User: The target is a putative pterin-4-alpha-carbinolamine dehydratase from the Terrabacteria group.

Target sequence: MALLTPEEIRARLTALPDWHLAADGIRKTYSFPDFRKAINFVNAVADIAEARQHHPEIAIRYNKVTLTSLSHDVGQVTERDLELAEQLEQIPL

Starting antibody Fv: VH: QVQLQQPGAELVKPGASVKLSCKASGYTFTGGIFNWVKQRPGQGLEWIGNIFLADGYVNYNERFKSKATLTVDTSSSTAYMQLSSLTSDDSAVYYCARPGPRTGAFAYWGQGTLVTVSA VL: EIVMTQAAPSVPVTPGESVSISCRSSKSVLFSNGNSYVYWFLQRPGQSPQLLIYRESNRASGVPDRFSGSGSGTAFTLRISRVEAEDVGVYYCLQARYVPLTFGAGTKLELK

Backbone model:
């Protein structure tokens, strides 16, 4: 598995709306009209994460959901994190 | 509701610099990207680069790396592009653009700033 | 750098006709999820570009359903059925898979 440089990761994030590279992974915060819709989104995220066997950190603050993805076995962002983000962007809202 | 506000025009002299602004409104910006695009009169679109709001990291098109400097002020949700050592080749409309949350790429566009470099 | 080629600089059309505008990438811009990161914009005279199609085939919000996008490999097509007068302008494709992001040279849609 080829490791990605921070430059390569940020170039890839140009195509992923509002994802950015943070110290602890790639991150995006989603906002929803209400808590119920935020929870529905989190359940859809869980389905994808289980299917891919790769799980983001999920923080829920009322109507906002923050996802952070990092490959803990490598200690950095990898192609698996970027692929997860690509899949998550296809969730219907 | 999302708007990107740019000044309409800038008249500048050769050799000078100009700093163009793009102010975003309509939602809170804590992450995301501003893109900058050049269009000479009657010509196509050229991507200059983008800047990440979270940390100010810039991806430059190599062709513009010595011409353009991108910065952001996150407290005012404003992106800036400074163009240096201006020549007539720099006369163009400069757009800022942002991806949409679902669409990616350039869902939101400013009205553009016409830069005219004239002695 | 990825070259996006729009071979036709202009396409004349009669209102009510259907038209296709082509774009070809010099390299695959496909992501692992099966989407090509190709985007289509319309720039009407005197206006900023407007997003029509994102990620090859998805219609942007507010864009009429007579606009559609498709692709096969490195070849991409914007189709406009039942062209209206307000559809005149320059159509650009864009690839957003690789930095630098690159636009095609544009295809001008003109009324006959």
């Amino acid at each position: 598995m080829a490791l990605l440089t921070p430059e390569e990761i940020r170039a890839r994030l140009t195509a992923l709306p509002d994802w950015h590279l943070a110290a602890d992974g790639i991150r995006k915060t989603y906002s929803f009209p209400d808590f119920r819709k935020a929870i529905n989104f989190v359940n859809a995220v869980a389905d994808i994460a289980e299917a891919r066997q790769h799980h983001p950190e999920i923080a829920i603050r009322y109507n906002k959901v923050t996802l952070t993805s990092l490959s803990h076995d490598v200690g950095q962002v990898t192609e698996r994190d970027l692929e997860l983000a690509e899949q998550l962007e296809q969730i219907p809202l | 509701q999302v708007q990107l506000q740019q000044p309409g025009a800038e008249l500048v002299k050769p050799g000078a610099s100009v700093k163009l602004s793009c102010k975003a409104s309509g939602y809170t910006f804590t992450g995301g990207i501003f893109n900058w695009v050049k269009q000479r009169p009657g010509q196509g679109l050229e991507w200059i680069g983008n800047i990440f709001l979270a940390d100010g990291y810039v991806n430059y098109n190599e062709r513009f790396k010595s011409k353009a400097t991108l910065t952001v002020d996150t407290s005012s949700s404003t992106a800036y592009m400074q163009l240096s050592s201006l020549t007539s080749d720099d006369s163009a409309v400069y757009y800022c653009a942002r991806p949409g949350p679902r669409t990616g790429a350039f869902a939101y566009w400013g009205q553009g700033t016409l830069v005219t470099v004239s002695a | 750098e990825i070259v996006m080629t729009q071979a036709a600089p202009s396409v004349p059309v009669t209102p009510g006709e259907s038209v296709s505008i082509s774009c070809r990438s010099s390299k695959s811009v496909l992501f692992s999820n099966g989407n090509s990161y190709v985007y289509w914009f319309l720039q009407r005279p005197g206006q900023s570009p407007q997003l029509l199609i994102y990620r090859e085939s998805n219609r942007a919000s507010g864009v009429p359903d007579r606009f559609s996008g498709s692709g096969s490999g490195t070849a991409f097509t914007l189709r406009i059925s039942r062209v209206e007068a307000e559809d005149v302008g320059v159509y650009y494709c864009l690839q957003a898979r690789y930095v630098p992001l690159t636009f095609g040279a544009g295809t001008k849609l003109e009324l006959k």

Reply: Every structure and binding outcome here comes from computation rather than measurement.

User: Is H:Phe52Met expected to increase the affinity of the binder for the target? H: and L: mark the binder's heavy and light chains, target residues have no prefix, and each chain is numbered sequentially.

Reply: No; no real change is expected. H:Phe52, in CDR-H2, lies against Arg10 and Leu13 on a target helix, and methionine reaches the same residues. A flexible hydrophobic chain can apparently stand in for the ring. H:Tyr57 also picks up Glu7, without evident benefit. The starting design remains the template, the best design so far, on which each round builds.

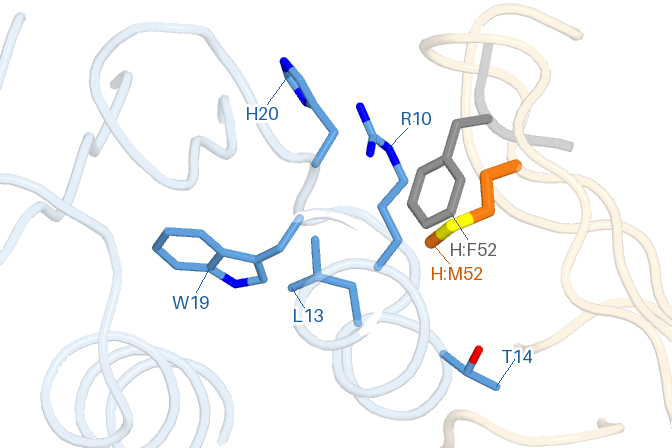
H:Phe52Met, with the old side chain in gray, the new one in orange, and target residues Arg10, Leu13, Thr14, Trp19 and His20 in blue. Each close-up shows one of several predicted models, with close polar atoms joined by dashes; only those that persist from model to model count as bonds in the text.

User: Does the H:Ala54Ser variant hold on to the target more tightly?

Reply: Seemingly yes, by the prediction. Both alanine and serine rest against His20, on a target strand, from this CDR-H2 position. Elsewhere, H:Tyr57 gains contact with Glu7, and L:Arg97 with Arg12. A small polar side chain may suit the histidine, though no new hydrogen bond appears to confirm that. The variant becomes the template.

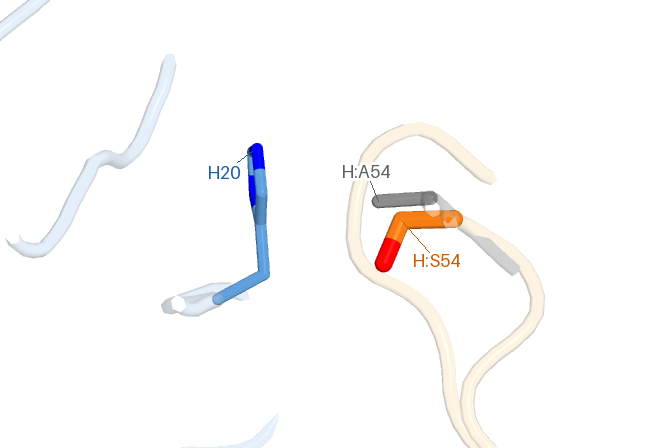
H:Ala54Ser beside the target's His20.

User: Does H:Asp55Tyr + H:Gly100Ser + L:Leu101Ser tend to improve or spoil binding?

Reply: It is predicted to spoil it badly. In the template, H:Asp55 forms a salt bridge with Arg10, H:Gly100 in CDR-H3 grazes Pro17, and L:Leu101 in CDR-L3 leans on Thr14. The variant cannot be placed reliably on the target, so its contacts are unknown. Removing the charge and shrinking the leucine are plausible costs, but no mutation can be singled out. None is kept.

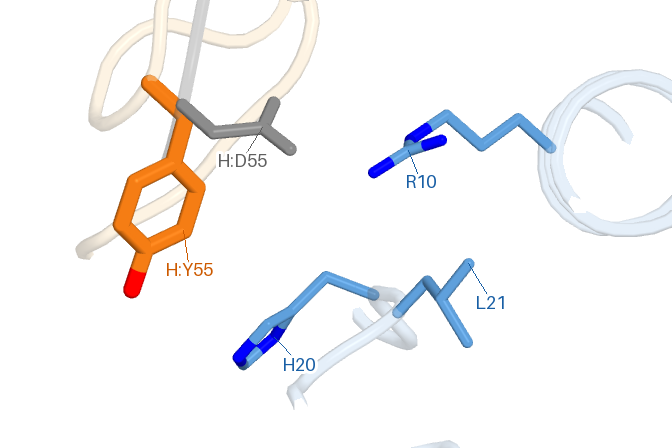
H:Asp55Tyr, overlaid on the template's pose, with the target's Arg10, His20 and Leu21.

User: Rate H:Asn59Tyr as positive, negative, or null for affinity.

Reply: Negative, most likely, and the predicted loss is large. H:Asn59 in CDR-H2 hydrogen-bonds to Thr14. Tyrosine gives up that bond and lies against Ala11 instead. The short amide probably has the right reach for the threonine, and contact with a small alanine seems poor compensation. The template keeps asparagine.

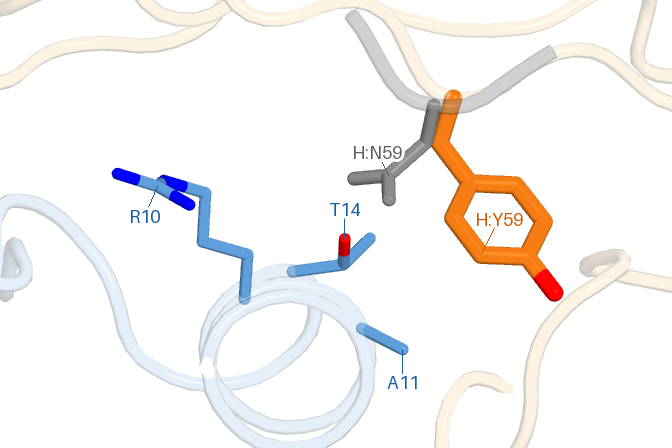
H:Asn59Tyr with the target's Arg10, Ala11 and Thr14.

User: Judge the H:Asp55Glu variant: does binding to the target drop?

Reply: Yes, predicted binding drops. Glutamate preserves the salt bridge from CDR-H2 to Arg10, but nearby H:Tyr57 loses Glu7. The extra methylene may force the loop to adjust, which suggests that length matters here as well as charge. Aspartate stays.

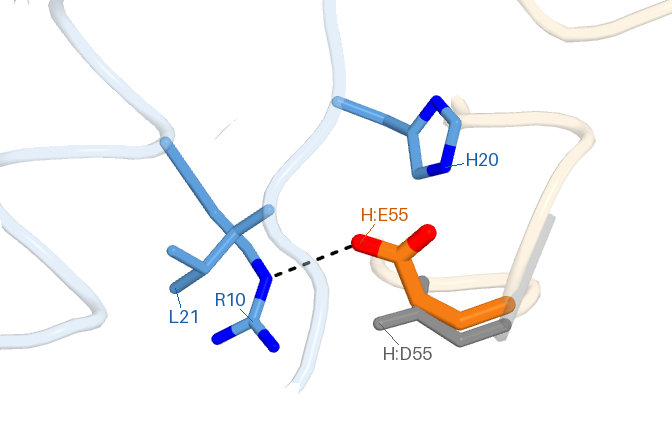
H:Asp55Glu near the target's Arg10, His20 and Leu21.

User: Estimate whether H:Tyr27Asp improves, impairs, or maintains binding.

Reply: It likely maintains it, as modelled. H:Tyr27 in CDR-H1 hydrogen-bonds to Asp18 in a target loop, whereas the shorter, negatively charged aspartate finds no lasting partner. H:Tyr57 also loses Glu7. Neither contact seems essential, so the Glu7 loss alone probably does not explain the previous round. The template is unchanged.

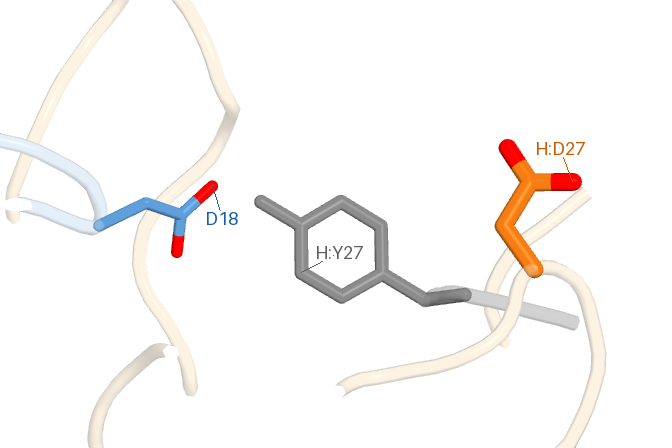
H:Tyr27Asp and the target's Asp18.

User: Is H:Gly32Leu expected to increase affinity?

Reply: No; a decrease is expected. This CDR-H1 glycine has no persistent contact with the target, while leucine reaches Asp18 and His20. The added contacts do not explain the loss. Perhaps a greasy side chain suits those polar neighbours poorly, or the loop needs glycine's backbone freedom. Glycine is retained.

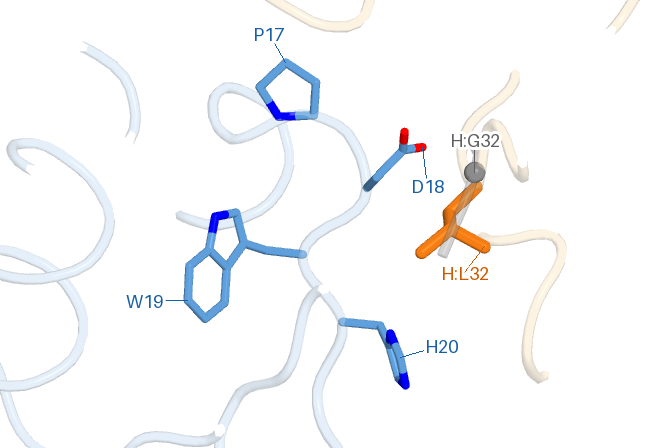
H:Gly32Leu with the target's Pro17, Asp18, Trp19 and His20.

User: Does the H:Phe52Glu variant hold on more tightly?

Reply: Seemingly not; its modelled grip loosens. Glutamate abandons the ring's packing against Arg10 and Leu13 and only brushes Trp19 and His20. H:Ser54 also loses His20, and H:Tyr57 loses Glu7. Since methionine is tolerated, this spot appears to need nonpolar bulk, even with a target arginine close by. The template stands.

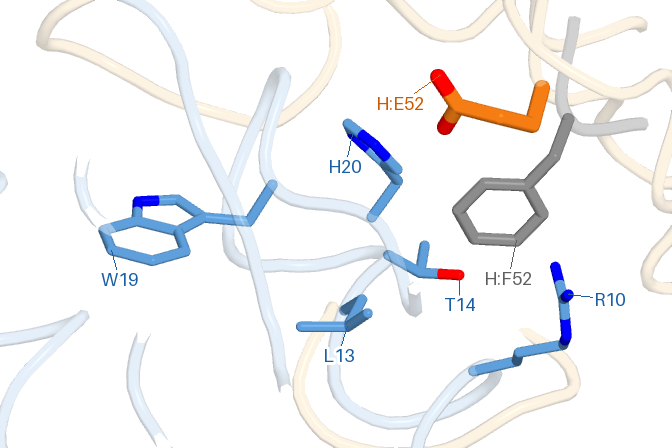
H:Phe52Glu among the target's Arg10, Leu13, Thr14, Trp19 and His20.

User: Tell me whether H:Asn59Met + L:Ser32Arg + L:Val99Ile tends to improve or spoil binding.

Reply: It tends to spoil it, in the prediction. H:Met59 trades the Thr14 hydrogen bond for contact with Ala11. In CDR-L1, L:Ser32 touches Glu83 and hydrogen-bonds to Glu86; arginine drops the Glu86 bonding and forms a salt bridge with Glu83, but brings its positive charge near the target's Arg52. In CDR-L3, L:Ile99 keeps valine's contact with Ala11 and adds Thr14. H:Tyr57 loses Glu7. Lost hydrogen bonds and repulsion may outweigh the gains, though the effects cannot be separated. The set is discarded.

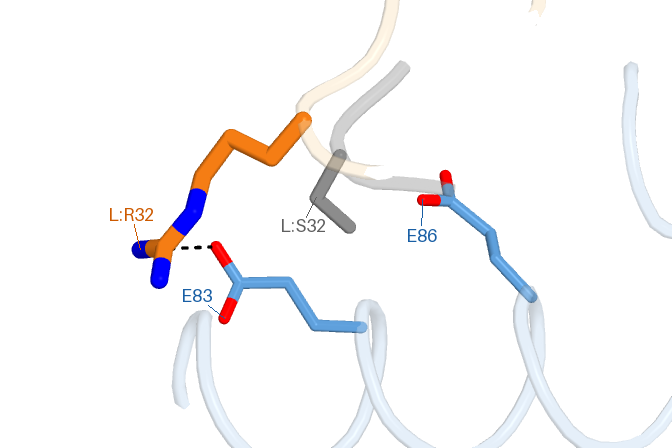
L:Ser32Arg with the target's Glu83 and Glu86.

User: Rate H:Gly31Phe + H:Asn59His + L:Tyr37Trp as positive, negative, or null for affinity.

Reply: Strongly negative, according to the prediction. In the template, H:Gly31 in CDR-H1 skims Asp18, Trp19 and His20, H:Asn59 bonds to Thr14, and L:Tyr37 in CDR-L1 sits against Ala15. No trustworthy arrangement emerges for the variant. Every replacement is larger, so crowding is possible. Each variant lacking H:Asn59 has fared worse, although only the tyrosine round isolates that position. Nothing carries forward.

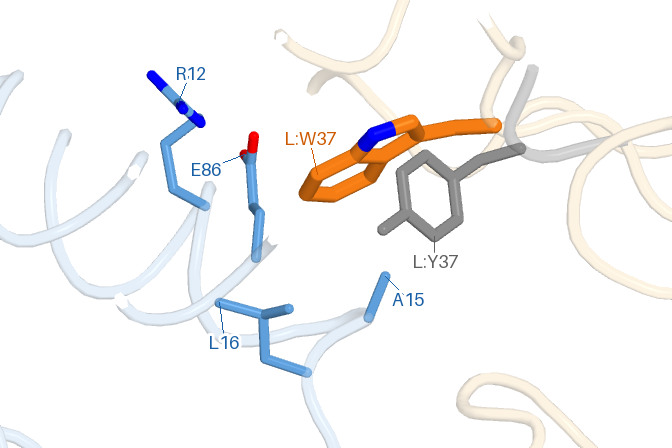
L:Tyr37Trp with the target's Arg12, Ala15, Leu16 and Glu86.

User: Judge the H:Pro101Phe variant: does binding drop?

Reply: No, predicted binding climbs. Proline at this CDR-H3 position makes only glancing contact with Asp18, Lys28 and Glu89. Phenylalanine settles against Asp18, Lys28 and Tyr30, with a backbone hydrogen bond to Lys28. H:Phe29 also gains Asp18, and H:Arg102 bonds to the backbone of Leu88. The ring probably suits the flat tyrosine and the lysine's hydrocarbon stem, while removing proline may free the backbone. This is the new template.

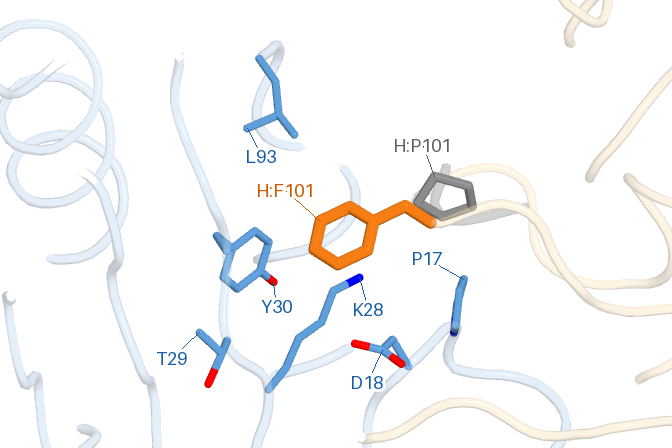
H:Pro101Phe with the target's Pro17, Asp18, Lys28, Thr29, Tyr30 and Leu93.

User: Estimate whether H:Ala105Pro improves, impairs, or maintains binding.

Reply: It likely impairs it, by a wide computed margin. H:Ala105 in CDR-H3 has no stable target contact, and proline merely grazes Thr14. The larger changes lie elsewhere: H:Phe101 loses Asp18 and Lys28, backbone bond included, and meets Leu93, while H:Ile33 and H:Pro99 gain Pro17. Proline's rigid backbone seems to reshape the loop and displace the phenylalanine. Alanine stays.

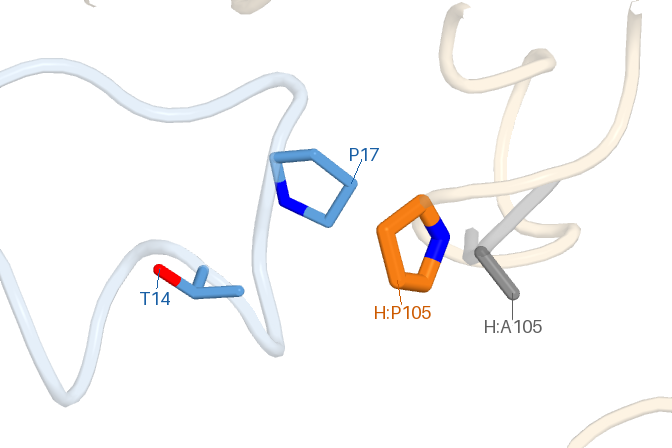
H:Ala105Pro near the target's Thr14 and Pro17.

User: Is H:Gly31Asp + H:Phe101Gln + H:Thr103Asp expected to increase affinity?

Reply: No; a decrease is expected. H:Gln101 replaces the ring's packing and backbone bond with faint contacts around Lys28 and Tyr30. H:Asp31, like glycine, only skims the Asp18 and His20 region, and H:Asp103 loses threonine's light touch on Pro17. H:Arg98 gains a salt bridge to Asp18, H:Pro99 meets Pro17, and H:Arg102 escapes the like charge of Lys28, but H:Phe29 loses Asp18. Losing the ring is a reasonable suspect, though this round does not isolate it. The template holds.

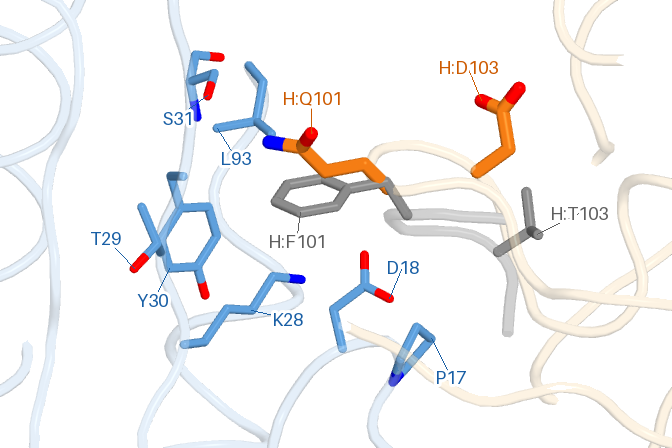
H:Phe101Gln + H:Thr103Asp with target residues including Pro17, Asp18, Lys28 and Tyr30.

User: Does the H:Phe52Arg variant hold on more tightly?

Reply: Seemingly not; its predicted grip loosens sharply. No dependable bound structure is found, so the arginine's contacts are unknown. It would put a positive charge where phenylalanine lies against Arg10 and Leu13, which could cause repulsion. With either charge disfavored and methionine tolerated, hydrophobic packing is the likeliest requirement. Phenylalanine remains.

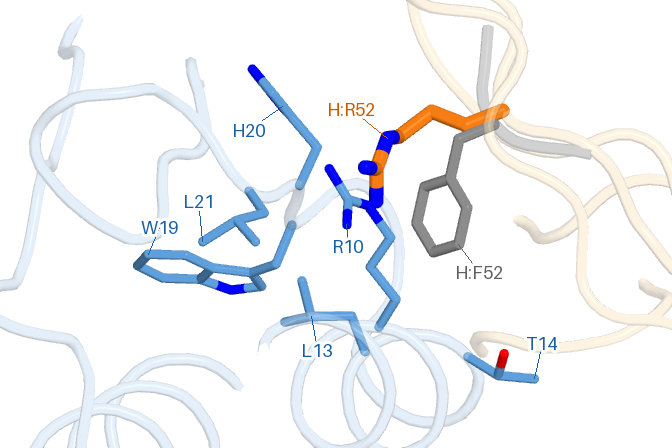
H:Phe52Arg, overlaid on the template's pose, with the target's Arg10, Leu13, Thr14, Trp19, His20 and Leu21.

User: Does H:Gly31Asp + H:Ile33Asp + L:Phe31Ser tend to improve or spoil binding?

Reply: It is predicted to improve it. L:Phe31 in CDR-L1 lies across Arg12, Ala15, Leu16, Leu82 and Glu86, with a backbone hydrogen bond to Arg12. Serine exchanges all that for a hydrogen bond to Glu86. L:Ser32 switches a hydrogen bond from Glu86 to Glu83, and L:Asn33 gains one to the target's Arg52.

In CDR-H1, H:Asp31 still only brushes Asp18 and His20, and H:Asp33 loses isoleucine's slight contact with Thr14. H:Arg98 gains a salt bridge to Asp18 as H:Phe29 leaves it. The new polar network may more than repay the lost packing, but the credit belongs to the whole set, which enters the template.

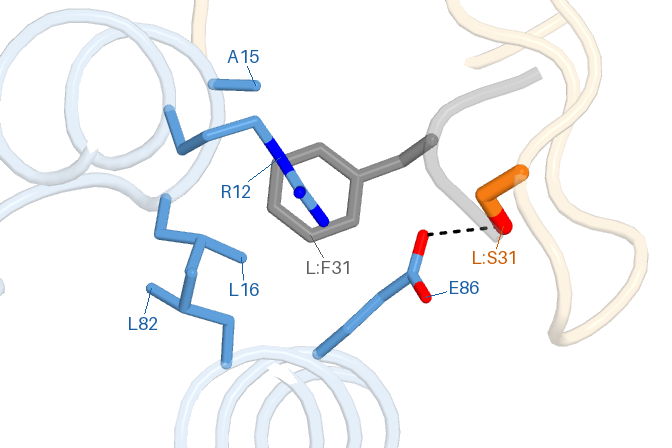
L:Phe31Ser with the target's Arg12, Ala15, Leu16, Leu82 and Glu86.

User: Rate H:Ser54Ala + H:Tyr57Phe + H:Phe101Pro as positive, negative, or null for affinity.

Reply: Negative, most likely, with a large computed loss. H:Ala54 still meets His20, and H:Phe57 keeps tyrosine's contacts with Glu7 and Arg10. H:Pro101, however, loses the ring's packing and backbone bond, and hardly reaches Pro17, Lys28 and Glu89. H:Arg102 loses its bond to Leu88 and L:Asn33 its packing against Glu86, while H:Asp31 settles against Asp18. Undoing two earlier gains probably explains much of the drop, and the share of H:Tyr57Phe is unknown. The template is kept.

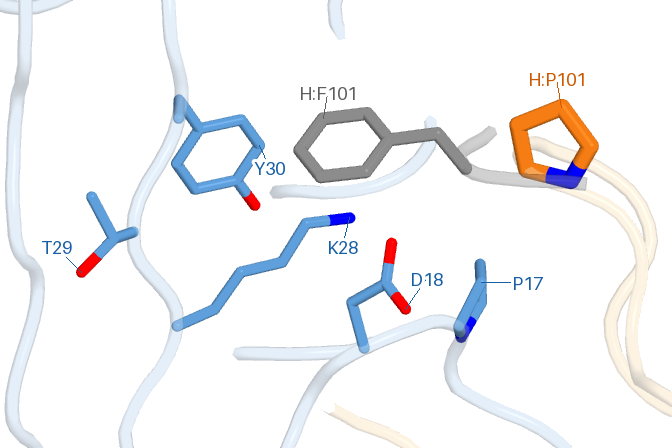
H:Phe101Pro with the target's Pro17, Asp18, Lys28, Thr29 and Tyr30.

User: Which design is best overall?

Reply: The current template, which is predicted to bind far better than the start. It carries H:Gly31Asp + H:Ile33Asp + H:Ala54Ser + H:Pro101Phe + L:Phe31Ser.

Its sequence: VH: QVQLQQPGAELVKPGASVKLSCKASGYTFTDGDFNWVKQRPGQGLEWIGNIFLSDGYVNYNERFKSKATLTVDTSSSTAYMQLSSLTSDDSAVYYCARPGFRTGAFAYWGQGTLVTVSA VL: EIVMTQAAPSVPVTPGESVSISCRSSKSVLSSNGNSYVYWFLQRPGQSPQLLIYRESNRASGVPDRFSGSGSGTAFTLRISRVEAEDVGVYYCLQARYVPLTFGAGTKLELK

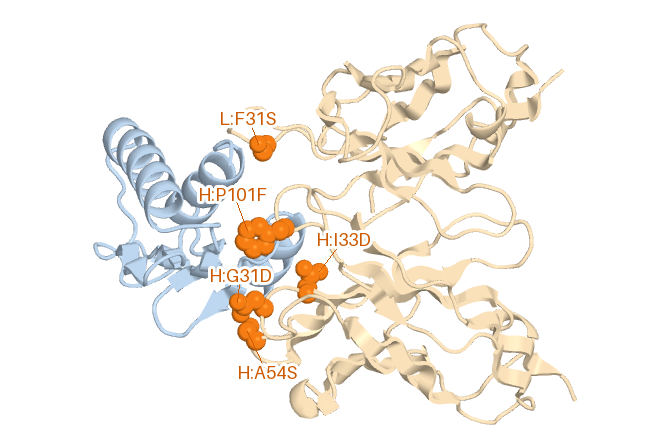
The whole final complex, with the target in pale blue, the binder in pale orange and the side chains that differ from the start as orange spheres.

User: What does this target want from a binder?

Reply: Along the helix bearing Arg10 and Thr14, the predictions favor a hydrophobic side chain at H:52, a short acid at H:55 for Arg10, and asparagine at H:59 to bond with Thr14. H:Asn50 also bonds to that threonine, while H:Tyr57, L:Val99 and L:Leu101 pack along the helix. Beside His20, serine is preferred to alanine at H:54.

In CDR-H3, they favor phenylalanine at H:101 against Asp18, Lys28 and Tyr30, flanked by salt bridges from H:Arg98 to Asp18 and from H:Arg102 to Glu89. Around Glu83 and Glu86, the best design offers neutral hydrogen-bonding side chains: L:Ser31, L:Ser32, L:Asn33, L:Asn35 and L:Tyr37, though none is tested alone.

The predictions argue against charge at H:52, a longer acid at H:55, bulky replacements at H:59, leucine for H:Gly32, and proline at H:101 or H:105.